# Substitutions in a nanobody against a Methanosarcina ArsR family regulator

The starting design is a nanobody that rests CDR3, parts of its other CDRs and some framework against helices and loops of an ArsR family transcriptional regulator from Methanosarcina. All structures and binding outcomes here are computed predictions, not experimental measurements.

Target sequence: MKKYIFTAFAVGMMRSNLITILLSSEKRTNLLILLKEKPRTIEEINNELDTNSVAILPQLKKLKENGLVIQEKKIYKLSLLGKIIVRKMDSLVKAFRRLENDCK

Starting nanobody: QVQLVESGGGLVQAGGSLRLSCVVSGSTFSSYDMGWYRQAPGKQRELVAAISTRGSTTYVDSVKGRFTISKDNAKKTVYLQMNSLKPEDTADYFCNLVILGDDIQQVWGQGTQVTVSS

This is the structural model for those sequences.
């Protein structure tokens, strides 16, 4: 009984769409990788990703709402969770590329 | 106190064209990134097109080649030319701009309805 309750609680604590949020948008993935290097202003993000504030703000909002990014005025940075997720994501992407190459 | 007023929406047959306008009142027009969003019934608001202060443009894939965003600094107006309209383009269209001061502010218009009949 404890095992099933703990498993159900763990599933309830993880947002079911976190993987979907990350994998459904190359823009969001690139944004996370960019912020891994250092905190950045929105102007720096726009310049580095060749985008603009109207286009990038919805992506930043979605990352904030899911706890991956923290905003301080015009500066955005990864949360602790965001840093962990980006490290795991890079490892997962590399594993997928290896599997795809082996399987065609 | 920047305000946005959209116009140009309406009912159009599939394959037709509409031109949306967004007039900006208030301070300096050329200092803002601007764009168009849309929201269909039961769906979340999505970006359609954006234009930077330097004039570079971004489009959602579903409208590339059909929609064109442009601006006229003298008239303080942003346009969305919508060609080859499809029923799935039916939505409320909202003008948006971003003000980068000490904080980030977004300003939204009231919306203009576009309905594309088959």
């Amino acid at each position: 009984m404890k095992k099933y309750i703990f498993t159900a609680f763990a599933v309830g604590m993880m947002r079911s769409n976190l993987i979907t949020i990350l994998l459904s948008s190359e823009k969001r993935t690139n944004l996370l990788i960019l912020l891994k290097e250092k905190p950045r202003t929105i102007e720096e993000i726009n310049n580095e990703l060749d985008t603009n504030s109207v286009a990038i703000l919805p992506q930043l909002k979605k990352l904030k709402e899911n706890g991956l990014v923290i905003q301080e005025k015009k500066i955005y940075k990864l949360s602790l969770l965001g840093k962990i997720i980006v490290r795991k994501m890079d490892s997962l992407v590399k594993a997928f590329r290896r599997l795809e190459n082996d399987c065609k | 106190q920047v305000q946005l007023v959209e116009s140009g929406g309406g009912l159009v047959q599939a394959g037709g064209s509409l031109r949306l306008s967004c007039v900006v009142s208030g301070s300096t027009f050329s200092s803002y990134d601007m764009g168009w969003y849309r929201q269909a019934p039961g769906k979340q608001r999505e970006l359609v097109a954006a234009i930077s202060t330097r004039g570079s443009t971004t489009y959602v894939d579903s409208v590339k080649g059909r929609f064109t965003i442009s601006k006229d600094n003298a008239k303080k107006t942003v346009y969305l030319q919508m060609n080859s309209l499809k029923p799935e383009d039916t939505a409320d269209y909202f003008c948006n701009l971003v003000i980068l001061g000490d904080d980030i502010q977004q300003v939204w218009g009231q919306g203009t309805q576009v309905t594309v009949s088959s």

Numbering is sequential along each chain, not an antibody scheme. Binder Asp33 hydrogen-bonds to the backbone of target Ser53, and binder Tyr37 to that of target Val54. From CDR3, Val98, Ile104 and Gln106 converge on target Leu57.

## D33E, S52Y, D103L and I104L

Binder Asp33 sits on target Asn52 and Ser53, and binder Ile104 among target Ile42, Leu57, Lys74 and Tyr76. The binder's Ser52 and Asp103 make only marginal contact.

The variant ranks far worse and cannot be placed reliably on the target. Disturbing two well-engaged side chains is a plausible cause, but no substitution is isolated.

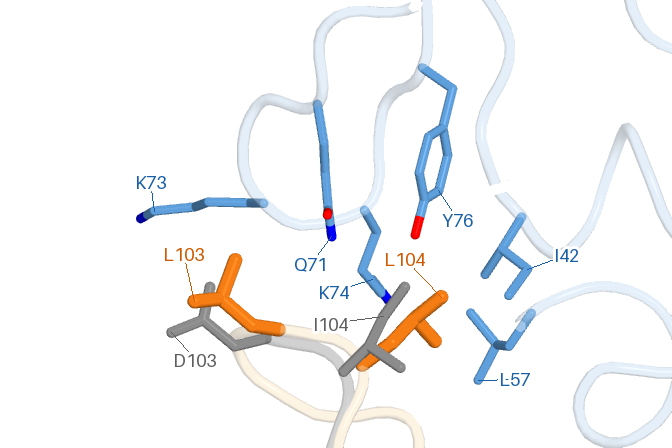
I104L and D103L are laid onto the earlier pose near target Ile42, Leu57, Lys74 and Tyr76, with old side chains gray, new ones orange and target residues blue. Dashes in these pictures mark polar contacts in a single prediction; the text counts only contacts that most of the models share.

## T53V, T58E, D102E and Q106E

Binder Thr53 has no stable contact. Thr58 grazes target Lys27, Asn52 and Ala55, while binder Asp102 brushes target Lys73 and Lys74, and binder Gln106 rests on target Leu57.

The modelled interface improves, making this variant the incumbent, the design that subsequent variants build on. Binder Glu58 forms a salt bridge with target Lys27 and a hydrogen bond to target Thr51. The other positions change little, so charge pairing is the likeliest explanation, though it is not tested alone.

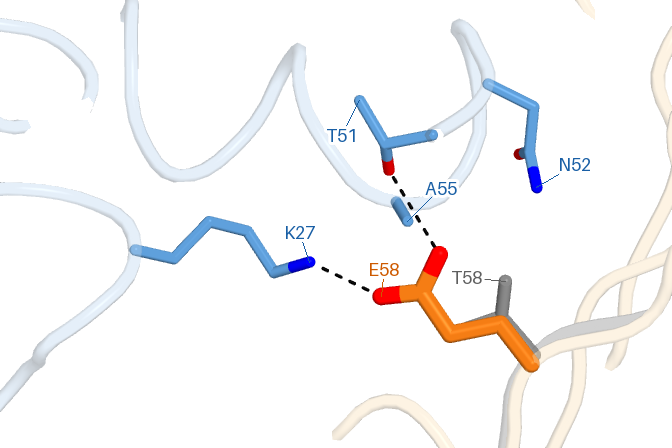
T58E is shown with target Lys27, Thr51, Asn52 and Ala55.

## I51P

Ile51, in CDR2, only skims target Asn52. With proline, predicted affinity increases, and the substitution is carried forward.

The Pro51 backbone hydrogen-bonds to target Asn52, and neighbouring binder Ser52 engages target Asp50 and Thr51. Binder Tyr37, Ala50 and Leu100 each lose some packing. Proline restricts backbone rotation, so it may hold CDR2 in a shape that suits this target loop.

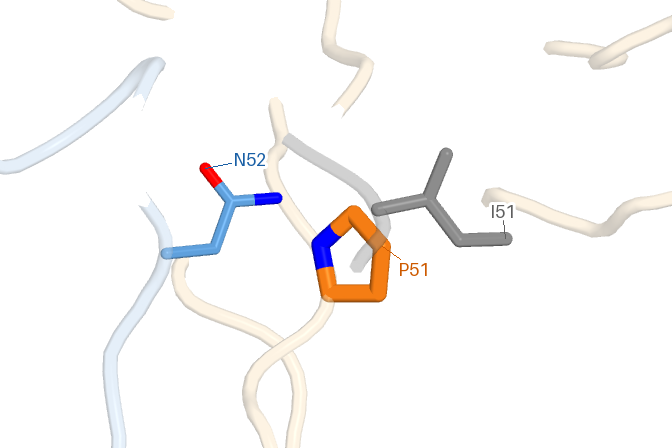
I51P is shown beside target Asn52.

## G101S

Gly101 in CDR3 hydrogen-bonds through its backbone to target Lys74. Serine is predicted to be tolerated without benefit, so the incumbent stays.

Ser101 hardly reaches that lysine, but binder Glu102 gains a backbone hydrogen bond to it, which may compensate.

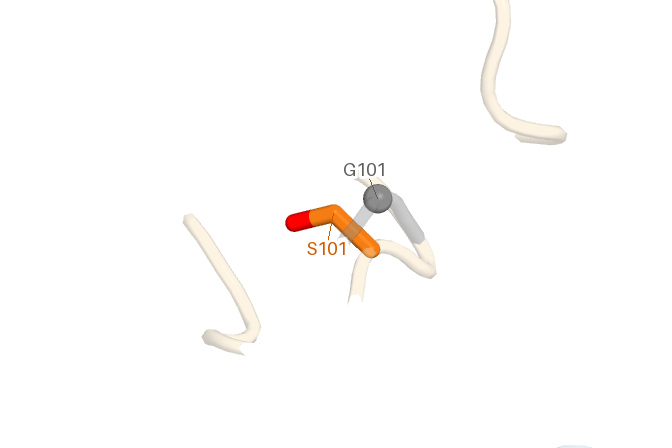
G101S is shown with no target residue near enough to draw.

## D33E and P51F

Binder Asp33 now hydrogen-bonds to target Asn46 and Ser53 and lies against target Asn52, which also bonds to the binder's Pro51 backbone. This pair of substitutions ranks worse.

Phe51 keeps the backbone bond, while Glu33 holds target Ser53 but loses Asn46 and Asn52. Glutamate may be too long for this polar site, though losing proline's rigidity could also matter.

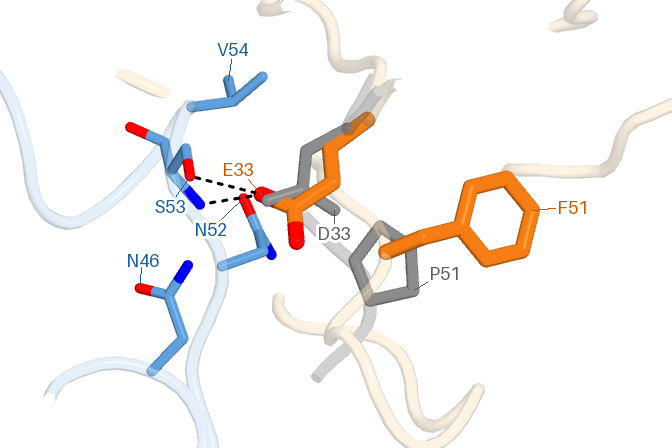
D33E and P51F are shown with target Asn46, Asn52, Ser53 and Val54.

## P51T, R54V, S56Y and E58Q

Binder Pro51 bonds to target Asn52, and binder Ser56 brushes target Asp50. The binder's Arg54 bonds to the target Asn47 backbone and pairs with Asp50, while its Glu58 pairs with target Lys27.

The modelled interface deteriorates sharply, leaving no dependable pose. Removing both salt bridges along with the proline probably strips CDR2 of its anchors.

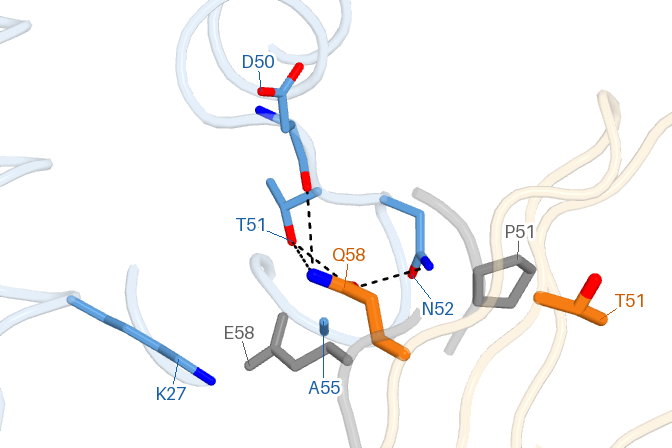
E58Q and P51T are shown with target Lys27, Asp50, Thr51 and Asn52.

## V53S

In the incumbent, binder Val53 lies against target Asn46 and Asn47 and shares a backbone hydrogen bond with target Thr51. The variant ranks about the same and is not kept.

The serine only grazes Thr51, and binder Arg54 loses its salt bridge to target Asp50. The contacts do not explain why these losses cost so little.

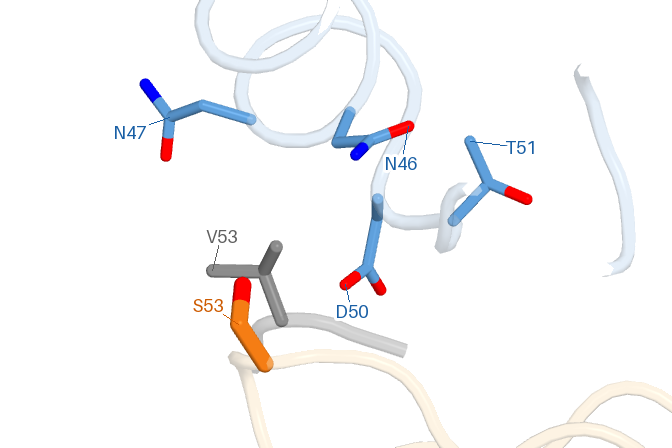
V53S is shown with target Asn46, Asn47, Asp50 and Thr51.

## V53I and V98L

Both binder valines grow by a carbon: Val53, which touches target Asn46, Asn47 and Thr51, and Val98, which covers target Ser53, Val54 and Leu57. Predicted affinity decreases.

Both keep their packing partners. Binder Ile53 loses the backbone bond to target Thr51, although binder Arg54 gains a bond to target Asn47. Extra bulk at either position may disturb a close fit.

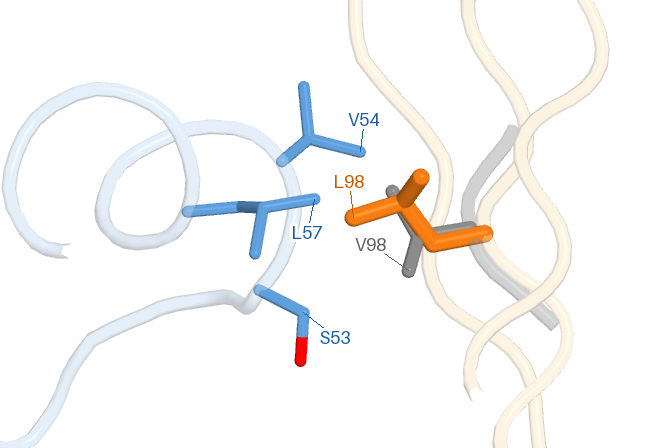
V98L is shown with target Ser53, Val54 and Leu57.

## P51V and R54W

Binder Pro51 bonds to target Asn52, and binder Arg54 to target Asn47 and Asp50. Replacing them together is predicted to be damaging.

Val51 barely reaches the target and Trp54 makes no lasting contact. Binder Ser52 slips from target Asp50 and Thr51 to Asn52, while binder Tyr37 and Ala50 regain their earlier packing. This looks like a reversal of the I51P rearrangement, compounded by losing arginine's polar contacts.

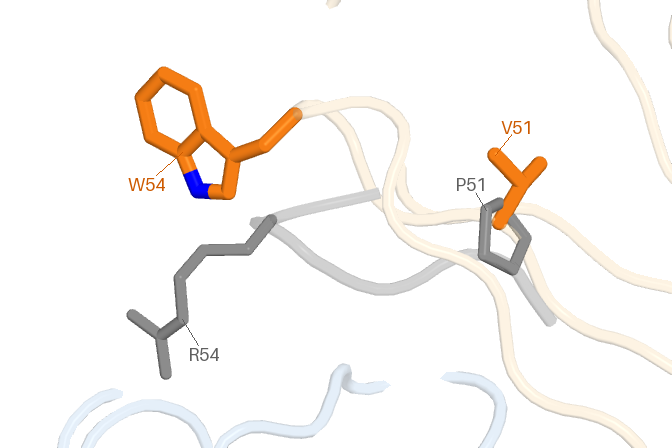
R54W and P51V are shown with the old binder laid onto the new pose and no target residue near enough to draw.

## D33I and P51T

Binder Asp33 bonds to target Asn46 and Ser53, and binder Pro51 to target Asn52. The variant ranks far worse, with no convincing placement.

An isoleucine side chain cannot hydrogen-bond, so it probably suits this polar patch poorly, and threonine may also loosen CDR2.

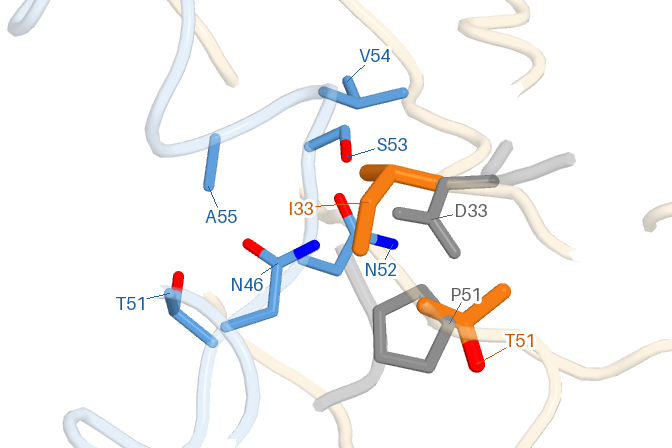
D33I and P51T are laid onto the earlier pose near target Asn46, Asn52 and Ser53.

## I104W

Binder Ile104 nestles among target Ile42, Leu57, Lys74 and Tyr76. With tryptophan, predicted affinity decreases greatly.

Trp104 retains only Leu57 and Tyr76. Binder Leu100 also leaves target Glu43, and binder Glu106 leaves target Leu57. The indole seems too large for the site and may lift the surrounding CDR3.

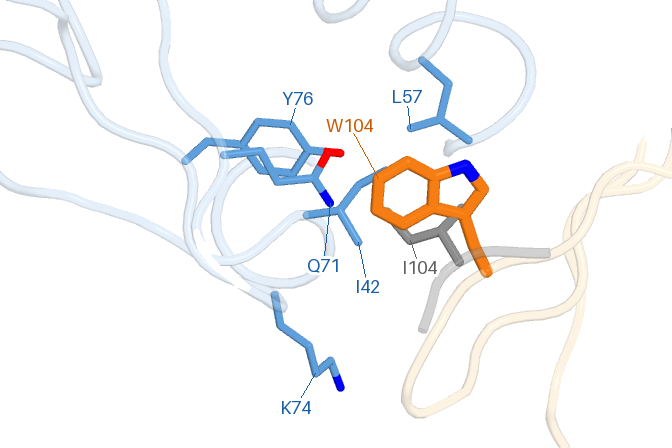
I104W is shown with target Ile42, Leu57, Gln71, Lys74 and Tyr76.

## V53T and I104F

Binder Val53 contacts target Asn46, Asn47 and Thr51, and binder Ile104 fills the site just described. The combination is predicted to be severely damaging.

Binder Thr53 adds hydrogen bonds to the target backbone at Asn46 and Thr51. Phe104, however, loses target Ile42 and Lys74, and binder Leu100 again leaves target Glu43. The resemblance to I104W suggests that the aromatic ring is the main problem.

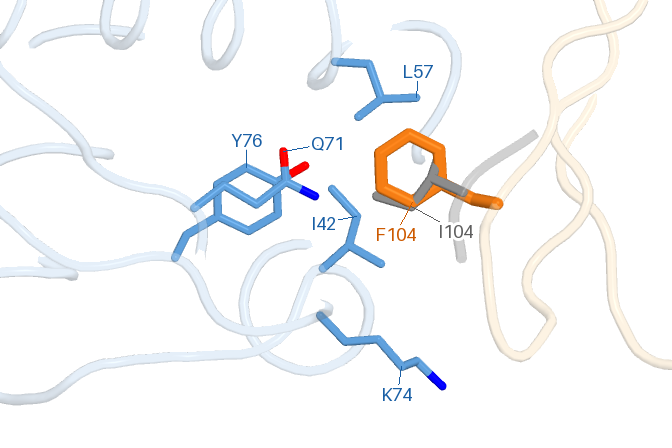
I104F is shown with target Ile42, Leu57, Gln71, Lys74 and Tyr76.

## D33N, E58Y, N96F and E102D

Binder Asp33 bonds to target Asn46 and Ser53, and binder Glu58 pairs with target Lys27. In CDR3, Asn96 touches target Val54, and Glu102 skims target Lys73 and Lys74.

The modelled interface deteriorates badly. Asn33 keeps only glancing contacts and Tyr58 has no steady partner, while Asp102 remains peripheral. Phe96 adds packing on target Pro58, apparently too little to offset the lost polar bonds.

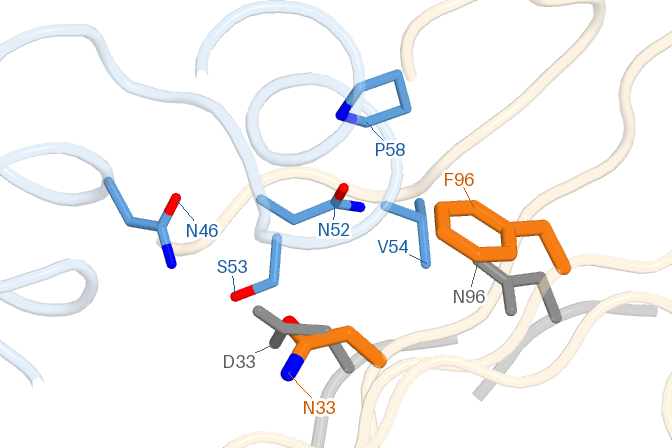
D33N and N96F are shown with target Asn46, Asn52, Ser53, Val54 and Pro58.

## D103N

Binder Asp103 lies at the fringe of target Lys73 and Lys74. Predicted affinity is essentially unchanged, and the incumbent stands.

Asn103 just brushes Lys73, suggesting that the charge contributes little here.

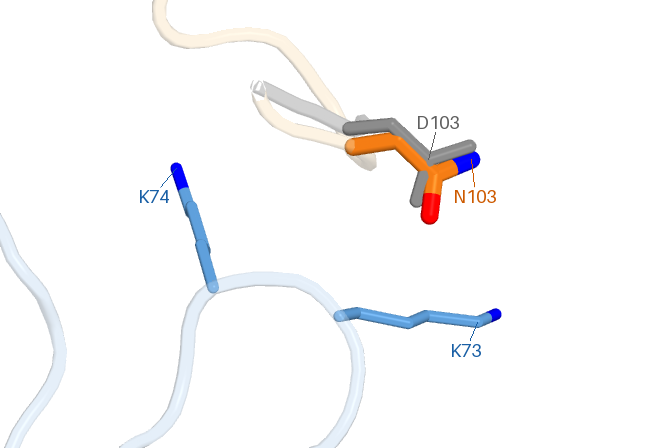
D103N is shown with target Lys73 and Lys74.

## S52L and N96E

Binder Ser52 hydrogen-bonds to target Asp50 and lies against it and Thr51, while binder Asn96 touches target Val54. This variant ranks better and becomes the incumbent.

Leu52 and Glu96 keep the same packing partners, but the serine's hydrogen bond and the salt bridge from binder Arg54 disappear. Leucine may cover the loop more fully, although the contacts do not clearly explain the gain.

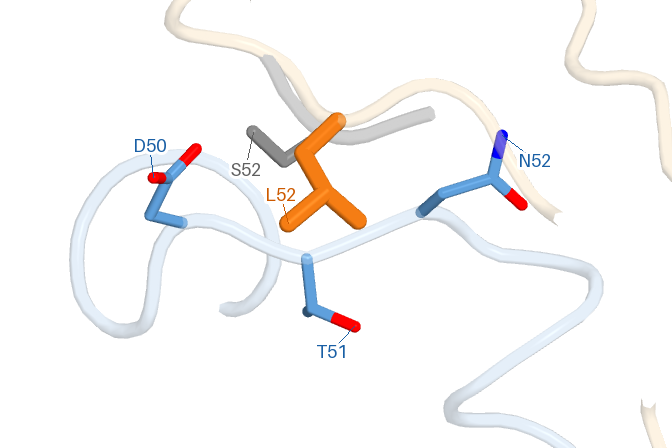
S52L is shown with target Asp50, Thr51 and Asn52.

## M34K, A50Q, L52Y and R54H

The binder's Met34 backbone and Ala50 both meet target Asn52. Binder Leu52 covers target Asp50 and Thr51, and binder Arg54 bonds to target Asn47 and Asp50.

The variant ranks far worse, and its pose is uncertain. Bulkier residues may crowd the target loop, and lysine puts a charge where a side chain usually faces the nanobody core.

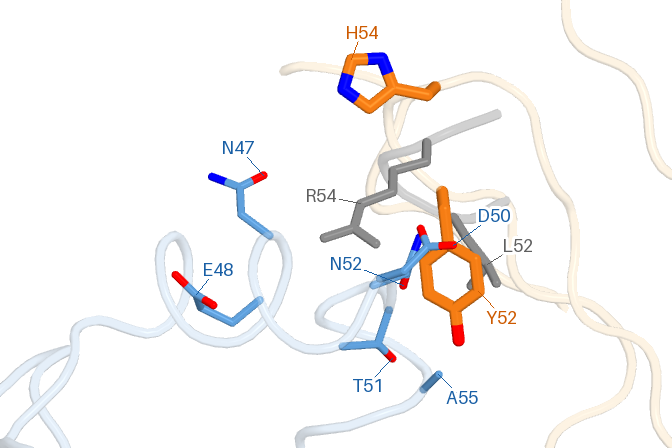
R54H and L52Y are laid onto the earlier pose near target Asn47, Asp50, Thr51 and Asn52.

## The resulting design and what the predictions favor

The best design carries I51P, S52L, T53V, T58E, N96E, D102E and Q106E, and ranks far better than the start, with a confidently predicted interface.

Final nanobody: QVQLVESGGGLVQAGGSLRLSCVVSGSTFSSYDMGWYRQAPGKQRELVAAPLVRGSTEYVDSVKGRFTISKDNAKKTVYLQMNSLKPEDTADYFCELVILGEDIQEVWGQGTQVTVSS

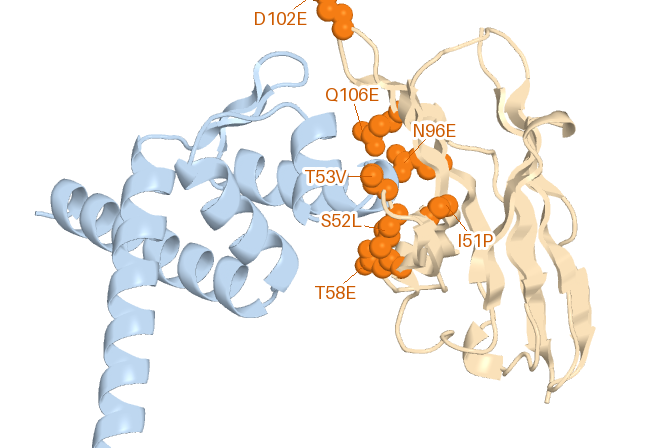
The final complex has the target in pale blue, the binder in pale orange and side chains that differ from the start as orange spheres.

Along the target's polar stretch from Asn46 to Ser53, the predictions favor a short carboxylate at binder position 33 and a CDR2 that lies close enough for backbone hydrogen bonds, helped by Pro51. Binder Leu52 and Arg54 fit here too, although the arginine's salt bridge appears dispensable, and binder position 53 accepts valine or serine. Acidic side chains suit the nearby lysines, with binder Glu58 pairing with target Lys27 and binder Glu106 with target Lys61.

On the hydrophobic patch around target Ile42, Val54 and Leu57, the predictions favor compact aliphatic side chains, binder Val98 and Ile104, supported by framework Tyr37. The clearest thing to avoid is an aromatic ring at binder position 104. Variants that replace binder Asp33, Pro51, Arg54 or Glu58 also consistently rank worse, though each carries other substitutions that may share the blame.